# Substitutions in a minibinder against pseutarin-C

The starting design was a 94-residue minibinder that laid its N-terminal loop and first two helices against the plastocyanin-like domain of the non-catalytic subunit of pseutarin-C, a venom prothrombin activator from Pseudonaja textilis. All structures and binding effects described here were predicted rather than measured.

Target: QLREYHIAAQLEDWDYNPQPEELSRLSESDLTFKKIVYREYELDFKQEEPRDALSGLLGPTLRGEVGDSLIIYFKNFATQPVSIHPQSAVYNKWSEGSSYSDGTSDVERLDDAVPPGQSFKYVWNITAEIGPKKADPPCLTYAYYSHVNMVRDFNSGLIGALLIC

Starting binder: QPHFNFVELFPAASDDEDADLGALAFRNAFLVDSGLPDREVKLQLRDIADLQPGHVPRMIELAEGAVANAEDPDARRGLEFVRDFLREWRAENQ

A model of the two together, with the target as the first chain:
Amino acid sequence: QLREYHIAAQLEDWDYNPQPEELSRLSESDLTFKKIVYREYELDFKQEEPRDALSGLLGPTLRGEVGDSLIIYFKNFATQPVSIHPQSAVYNKWSEGSSYSDGTSDVERLDDAVPPGQSFKYVWNITAEIGPKKADPPCLTYAYYSHVNMVRDFNSGLIGALLIC
Amino acid sequence: QPHFNFVELFPAASDDEDADLGALAFRNAFLVDSGLPDREVKLQLRDIADLQPGHVPRMIELAEGAVANAEDPDARRGLEFVRDFLREWRAENQ
Repeated sequence: QLREYHIAAQLEDWDYNPQPEELSRLSESDLTFKKIVYREYELDFKQEEPRDALSGLLGPTLRGEVGDSLIIYFKNFATQPVSIHPQSAVYNKWSEGSSYSDGTSDVERLDDAVPPGQSFKYVWNITAEIGPKKADPPCLTYAYYSHVNMVRDFNSGLIGALLIC
Repeated sequence: QPHFNFVELFPAASDDEDADLGALAFRNAFLVDSGLPDREVKLQLRDIADLQPGHVPRMIELAEGAVANAEDPDARRGLEFVRDFLREWRAENQ
């Protein structure tokens, strides 16, 4: 089955709530940080979908079932190159189809680092190998994140949960 | 690429909330392992706890489970940092 998500990376201001003793050591700029976060949009990227409370700290929770192809329509509204990939560091169990598995060229590797203002269509194929087994819970939890600059990206908030049921 | 796997540390998700809390713990454990200054990670963890303080007990449980699941010493140290901060926060806000 095909499942489609429209995901953007975008800049947001984040106001930390410091302890009173910390206020005497911080300037106003120390209390507001710019973060790049994932947000879900409706199909033409004109309207952001509603968030729940924890989605303000993370990207939207994504869902798939074994046998699905997840289509991620990704747009980078931020000011730095970013990406979106499920964690598959050792195994590449998330067959992305032809978009990454073909021969490479520098220009054709936009899926690894989508420039500001650009879009990319990702395809994540959900195989039985990554799904829950008989002894597992009904759903397994994976993470998805940007891996252009891992420390910067995780610190910015470019991470979310992916449930495979 | 993180050298520890989310699904090995946080395998069960009964709902979206558990998945999100696990992802927050994983993110901050990775930042600890990557050498982000302790103060910066603590600021982010405090922000999470202050935003939804009712979630702190569950996030502690998830971090404790992830520590028990961790075979990699660096993953375990990062998760212990998260667990210990949240325990301390809870004690100070009781």

The binder's loop ran past target Gln87 and the strand from Thr141 to Ala143. Helix 1 covered a largely hydrophobic target surface including Leu54, Leu58, Phe154 and Ile159, while helix 2 met target Trp14 and Tyr16. Each variant was compared with the reference, the best design up to that point.

## V7R and L24H

The predicted outcome of V7R with L24H was a large loss of binding. Val7 in the loop had rested on target Thr141 and Tyr142, and Leu24 in helix 1 on target Leu58. The variant could not be placed reliably. Polar groups may have spoiled these nonpolar contacts, but neither substitution can be blamed alone.

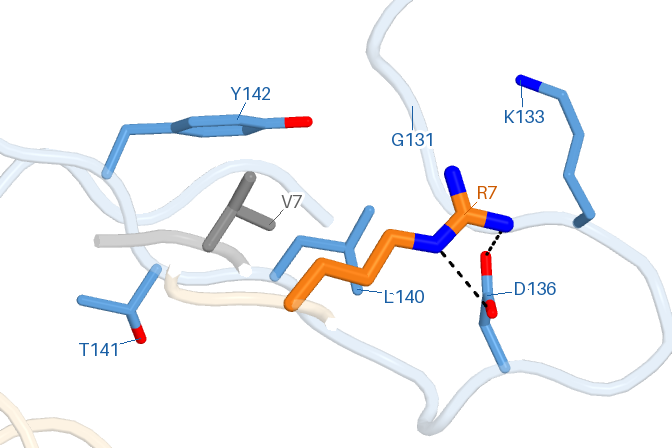
V7R near target Thr141 and Tyr142, with the old side chain gray, the new one orange and target residues blue. Dashes in these pictures mark polar contacts in a single prediction; a bond that most other predictions lack is treated as absent in the text.

## R46Q

With R46Q, modelled binding was essentially unaffected. In helix 2, Arg46 had touched target Gln19 and formed a salt bridge with target Glu22. Glutamine gave up the bridge but hydrogen-bonded to Gln19, perhaps an even exchange.

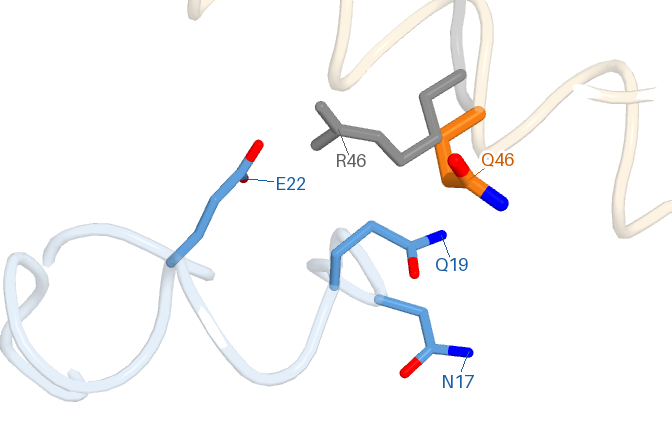
R46Q beside target Gln19 and Glu22.

## D50N and L51R

When the binder took D50N and L51R, the complex was predicted to form more readily, and this became the reference. Position 50 of helix 2 stayed peripheral. Leu51 had leaned on target Leu57, whereas Arg51 lay against target Trp14 and hydrogen-bonded to the target's Asp15 backbone. Arginine suits an aromatic ring with a carbonyl nearby, although its contribution was not isolated.

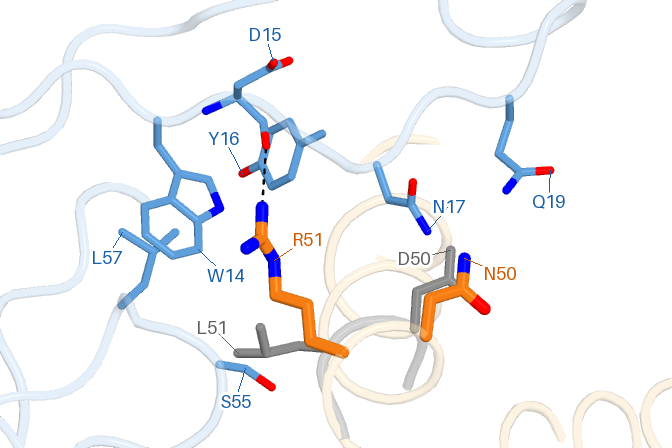
D50N and L51R with target Trp14, Asp15, Asn17 and Leu57.

## A19N

The A19N variant was much like the reference in predicted binding. This helix 1 position traded packing on target Leu163 for a hydrogen bond to target Thr141. Binder Asp20 meanwhile lost its bond to target Thr61, possibly cancelling any gain.

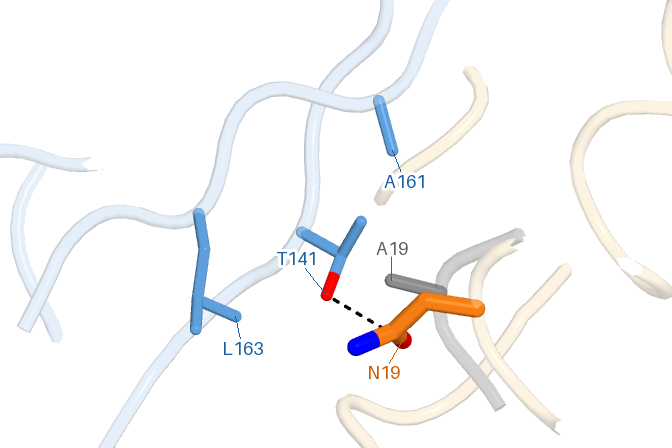
A19N among target Thr141, Ala161 and Leu163.

## F10H

What F10H did was reduce computed binding. The loop's Phe10 had only grazed target Thr141, and histidine packed more closely there. The cost may have arisen further along, where binder Pro2 left target Tyr145 and Met150, and binder Phe6 lost its backbone hydrogen bond to target Gln87.

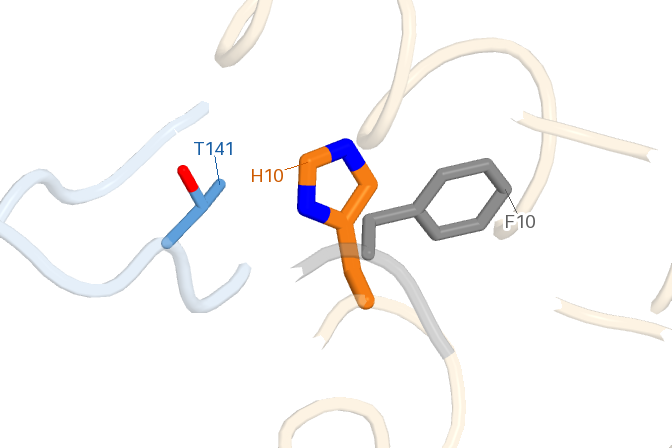
F10H next to target Thr141.

## L21F

The binder with L21F was predicted to fall far short of the reference. Leu21 in helix 1 had sat against target Leu54, but phenylalanine found no stable partner, and binder Leu24 came off target Leu58. The rigid ring probably fitted poorly where a branched aliphatic chain had served.

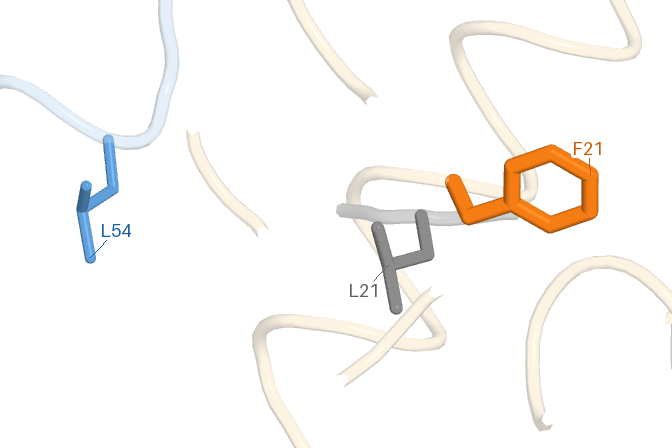
L21F near target Leu54.

## L36E

The outcome of L36E was a loss in modelled engagement. Leu36, in the loop after helix 1, had touched target Asn155; glutamate lay against target Val151 instead. A carboxylate beside a nonpolar side chain likely paid for shedding water without gaining a charged partner.

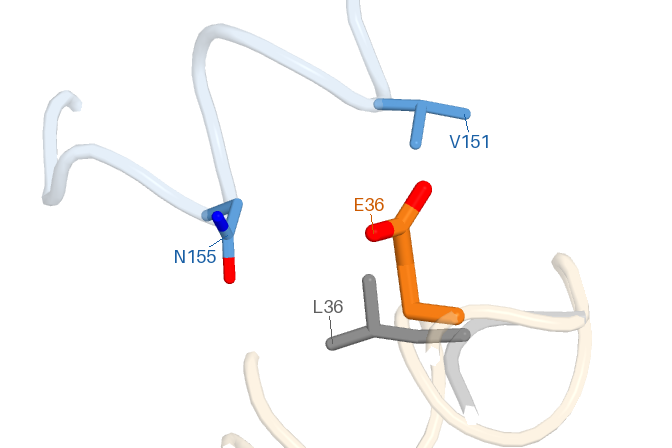
L36E with target Val151 and Asn155.

## D47I

With D47I, predicted binding suffered. Asp47 in helix 2 had hydrogen-bonded to target Trp14 and the target's Asn17 backbone while touching target Tyr16. Isoleucine contacted both rings but could make neither bond, suggesting that this aromatic patch needed a polar partner too.

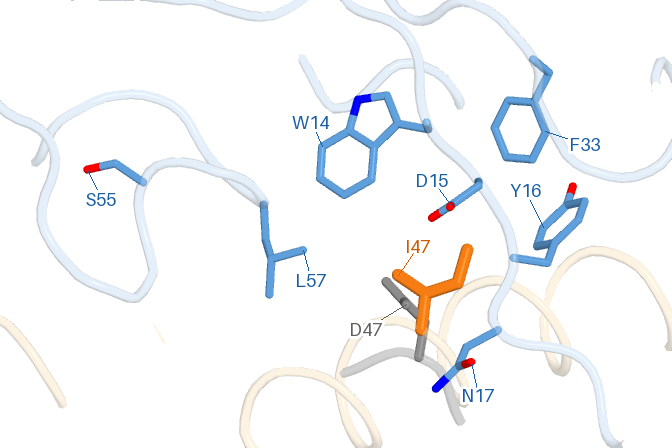
D47I beside target Trp14, Tyr16 and Asn17.

## Q1N

After Q1N, the complex was expected to form about as readily as before. The terminal glutamine had merely brushed target Ser88, His147 and Met150, and the shorter amide held no lasting contact. There was apparently little to lose.

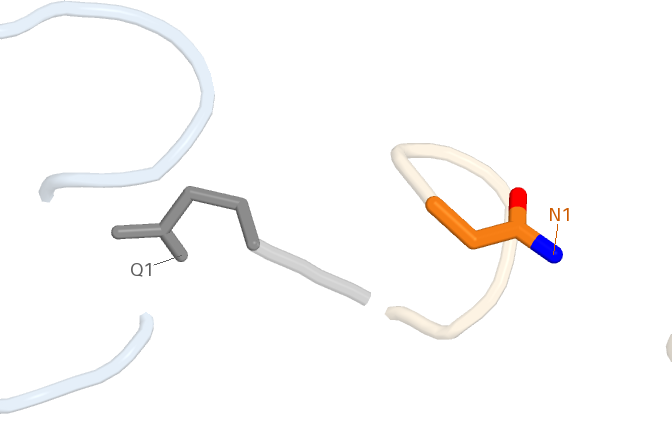
Q1N with the old binder overlaid on the new pose and no target residue near enough to draw.

## L43N

The L43N variant was comparable to the reference in computed binding. Leu43 in helix 2 had rested on target Tyr16, while asparagine only skimmed that ring and target Glu22. This hydrophobic contact therefore seemed dispensable.

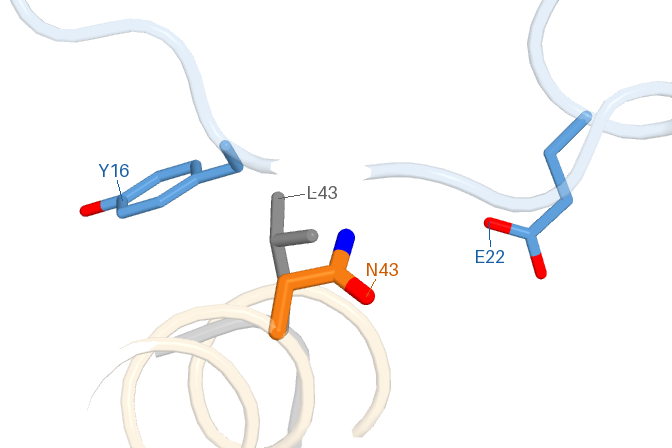
L43N near target Tyr16 and Glu22.

## A23V and D47R

Together, A23V and D47R reduced predicted binding. In helix 1, Val23 kept alanine's contact with target Leu58 and also reached target Ile159, Gly160 and Ala161. Arg47 bonded to the target's Asp15 backbone but lacked aspartate's bonds to target Trp14 and Asn17. That echoed D47I, though crowding by valine could also have contributed.

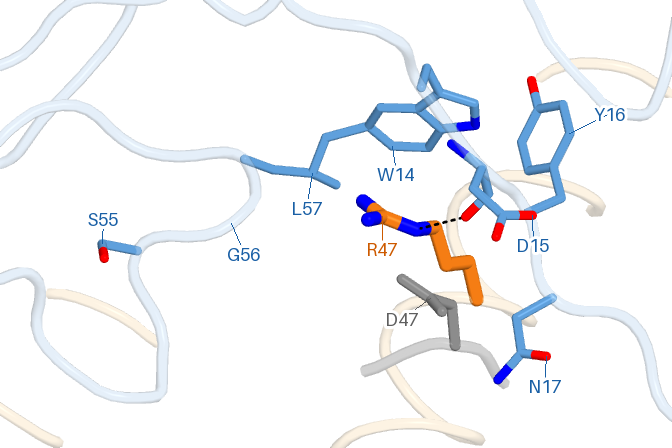
D47R among target Trp14, Asp15, Tyr16 and Asn17.

## A12W

The binder with A12W roughly matched the reference in modelled affinity. The loop's Ala12 had hovered near target Pro137, Cys139 and Thr141, and tryptophan only grazed the proline. Its large ring apparently found nowhere to bury itself.

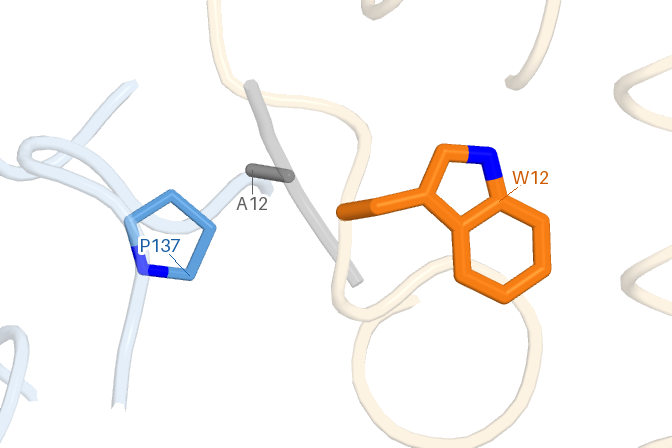
A12W near target Pro137, with the old binder overlaid on the new pose.

## D16E

The predicted outcome of D16E was a slight improvement, and it joined the reference. Early in helix 1, Asp16 had touched target Thr61 and paired with target Arg63, while lying close to the like charge of target Asp52. In this model glutamate kept only the salt bridge, which its extra methylene may have made easier to reach.

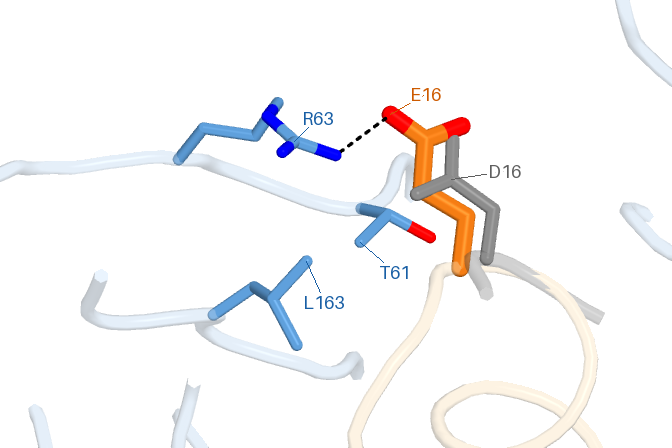
D16E with target Thr61 and Arg63.

## F6M

With F6M, computed binding was largely unaffected. Like phenylalanine, methionine covered target Thr141, Tyr142 and Ala143, and the loop kept its backbone hydrogen bond to target Gln87. A sizeable hydrophobic side chain seemed sufficient, with or without a ring.

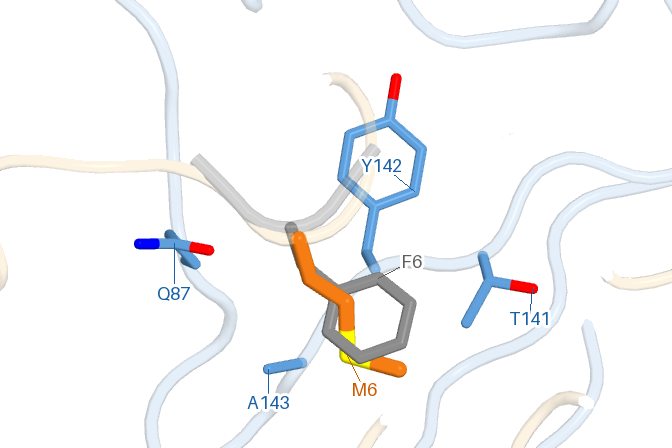
F6M beside target Gln87, Thr141, Tyr142 and Ala143.

## L43N and D47W

When the binder took L43N and D47W, the complex was predicted to form less readily. Asn43 withdrew from target Tyr16. Trp47 spread over target Trp14, Tyr16, Gly56 and Leu57 and bonded to the target's Asp15 backbone, but the hydrogen bond to Trp14 was gone. Since L43N alone had been neutral in an earlier reference, tryptophan was the likelier cause.

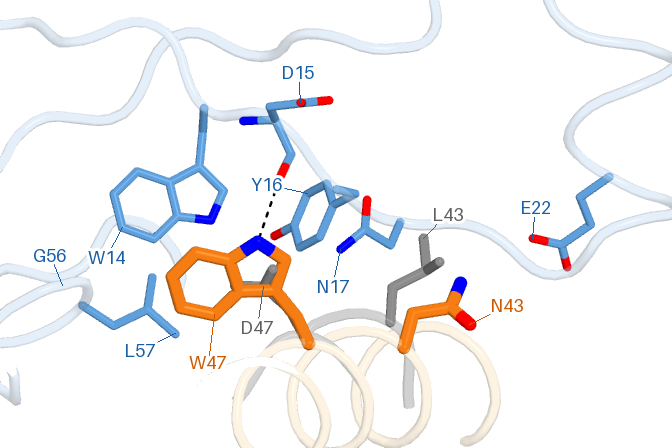
L43N and D47W with target Trp14, Asp15, Tyr16 and Glu22.

## D20I

The D20I variant was a slightly stronger predicted binder and became the reference. Asp20 in helix 1 had touched target Leu58 and hydrogen-bonded to target Thr61, but sat near target Asp52. Isoleucine settled against target Leu54 and Ser55. Relief of charge repulsion, together with nonpolar packing, plausibly outweighed the lost bond.

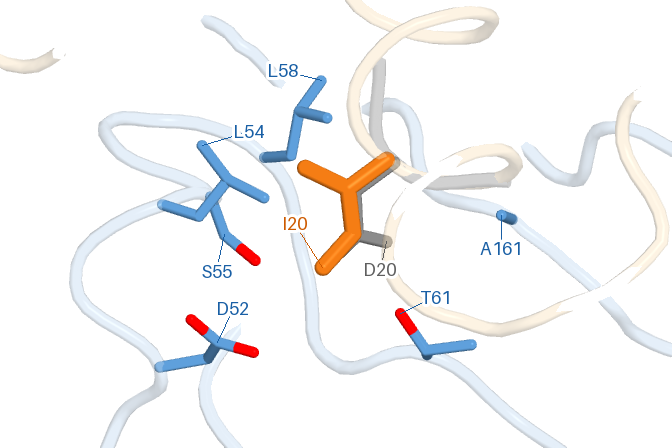
D20I among target Asp52, Leu54, Ser55 and Thr61.

## F30S

What F30S did was reduce modelled binding slightly. Phe30 in helix 1 had spanned target Met150, Val151 and Phe154, while serine reached only the last. Leaving part of this hydrophobic patch uncovered probably accounted for the cost.

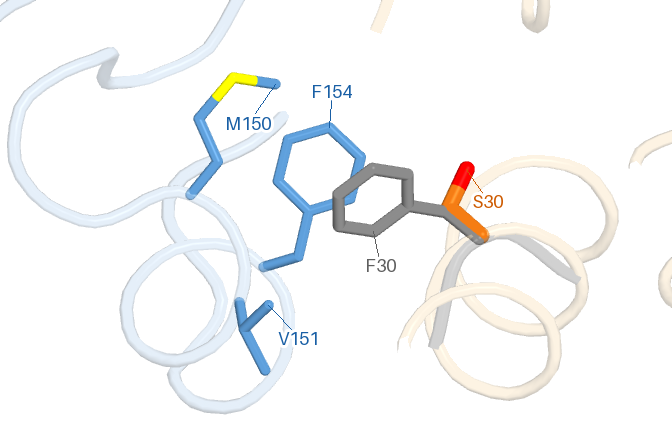
F30S facing target Met150, Val151 and Phe154.

## V7N

The binder with V7N about matched the reference in predicted binding. Val7 had by now been lying on target Leu140 and Tyr142. Asparagine kept the tyrosine contact and hydrogen-bonded to the target's Thr141 backbone, so this loop position appeared to tolerate a small polar residue.

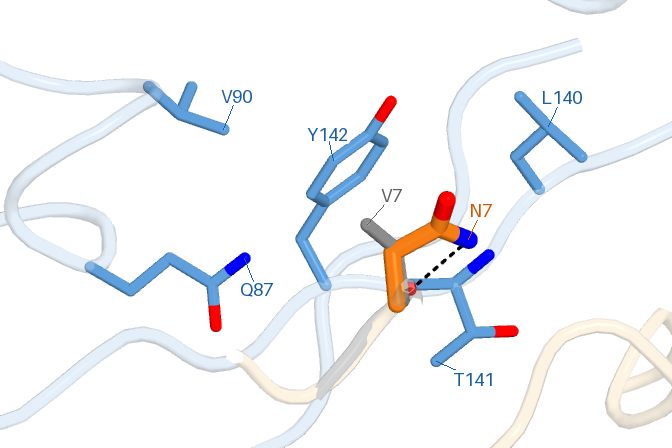
V7N beside target Leu140, Thr141 and Tyr142.

## D16E, D20I, D50N and L51R together

The best design carried D16E, D20I, D50N and L51R. Its interface was modelled with confidence, and its predicted binding was far better than the starting design's.

Final binder: QPHFNFVELFPAASDEEDAILGALAFRNAFLVDSGLPDREVKLQLRDIANRQPGHVPRMIELAEGAVANAEDPDARRGLEFVRDFLREWRAENQ

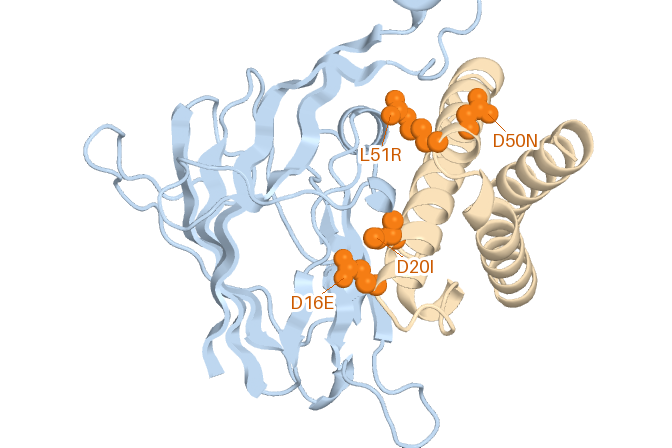
The final complex, with the target pale blue, the binder pale orange and side chains changed from the start as orange spheres.

The predictions favored a mostly hydrophobic face on helix 1: Ile20 and Leu21 against target Leu54, Leu24 on target Leu58, and Phe26 and Phe30 around target Phe154. Polar residues were favored where they had specific partners: Glu16 with target Arg63, although target Asp52 was again nearby in the final model, and Asp47 hydrogen-bonding to target Trp14. Arg51, tested only alongside Asn50, lay on that same ring. In the binder's loop, position 6 could cover the target strand with either phenylalanine or methionine, and binder positions 1, 7, 12, 19, 43 and 46 tolerated the single substitutions tried.

On the binder, the predictions disfavored aspartate at 20, glutamate at 36, histidine at 10, serine at 30 and especially phenylalanine at 21. Every variant that replaced Asp47 also lost predicted binding, even when it touched more of the target, which suggests keeping a short hydrogen-bond acceptor there.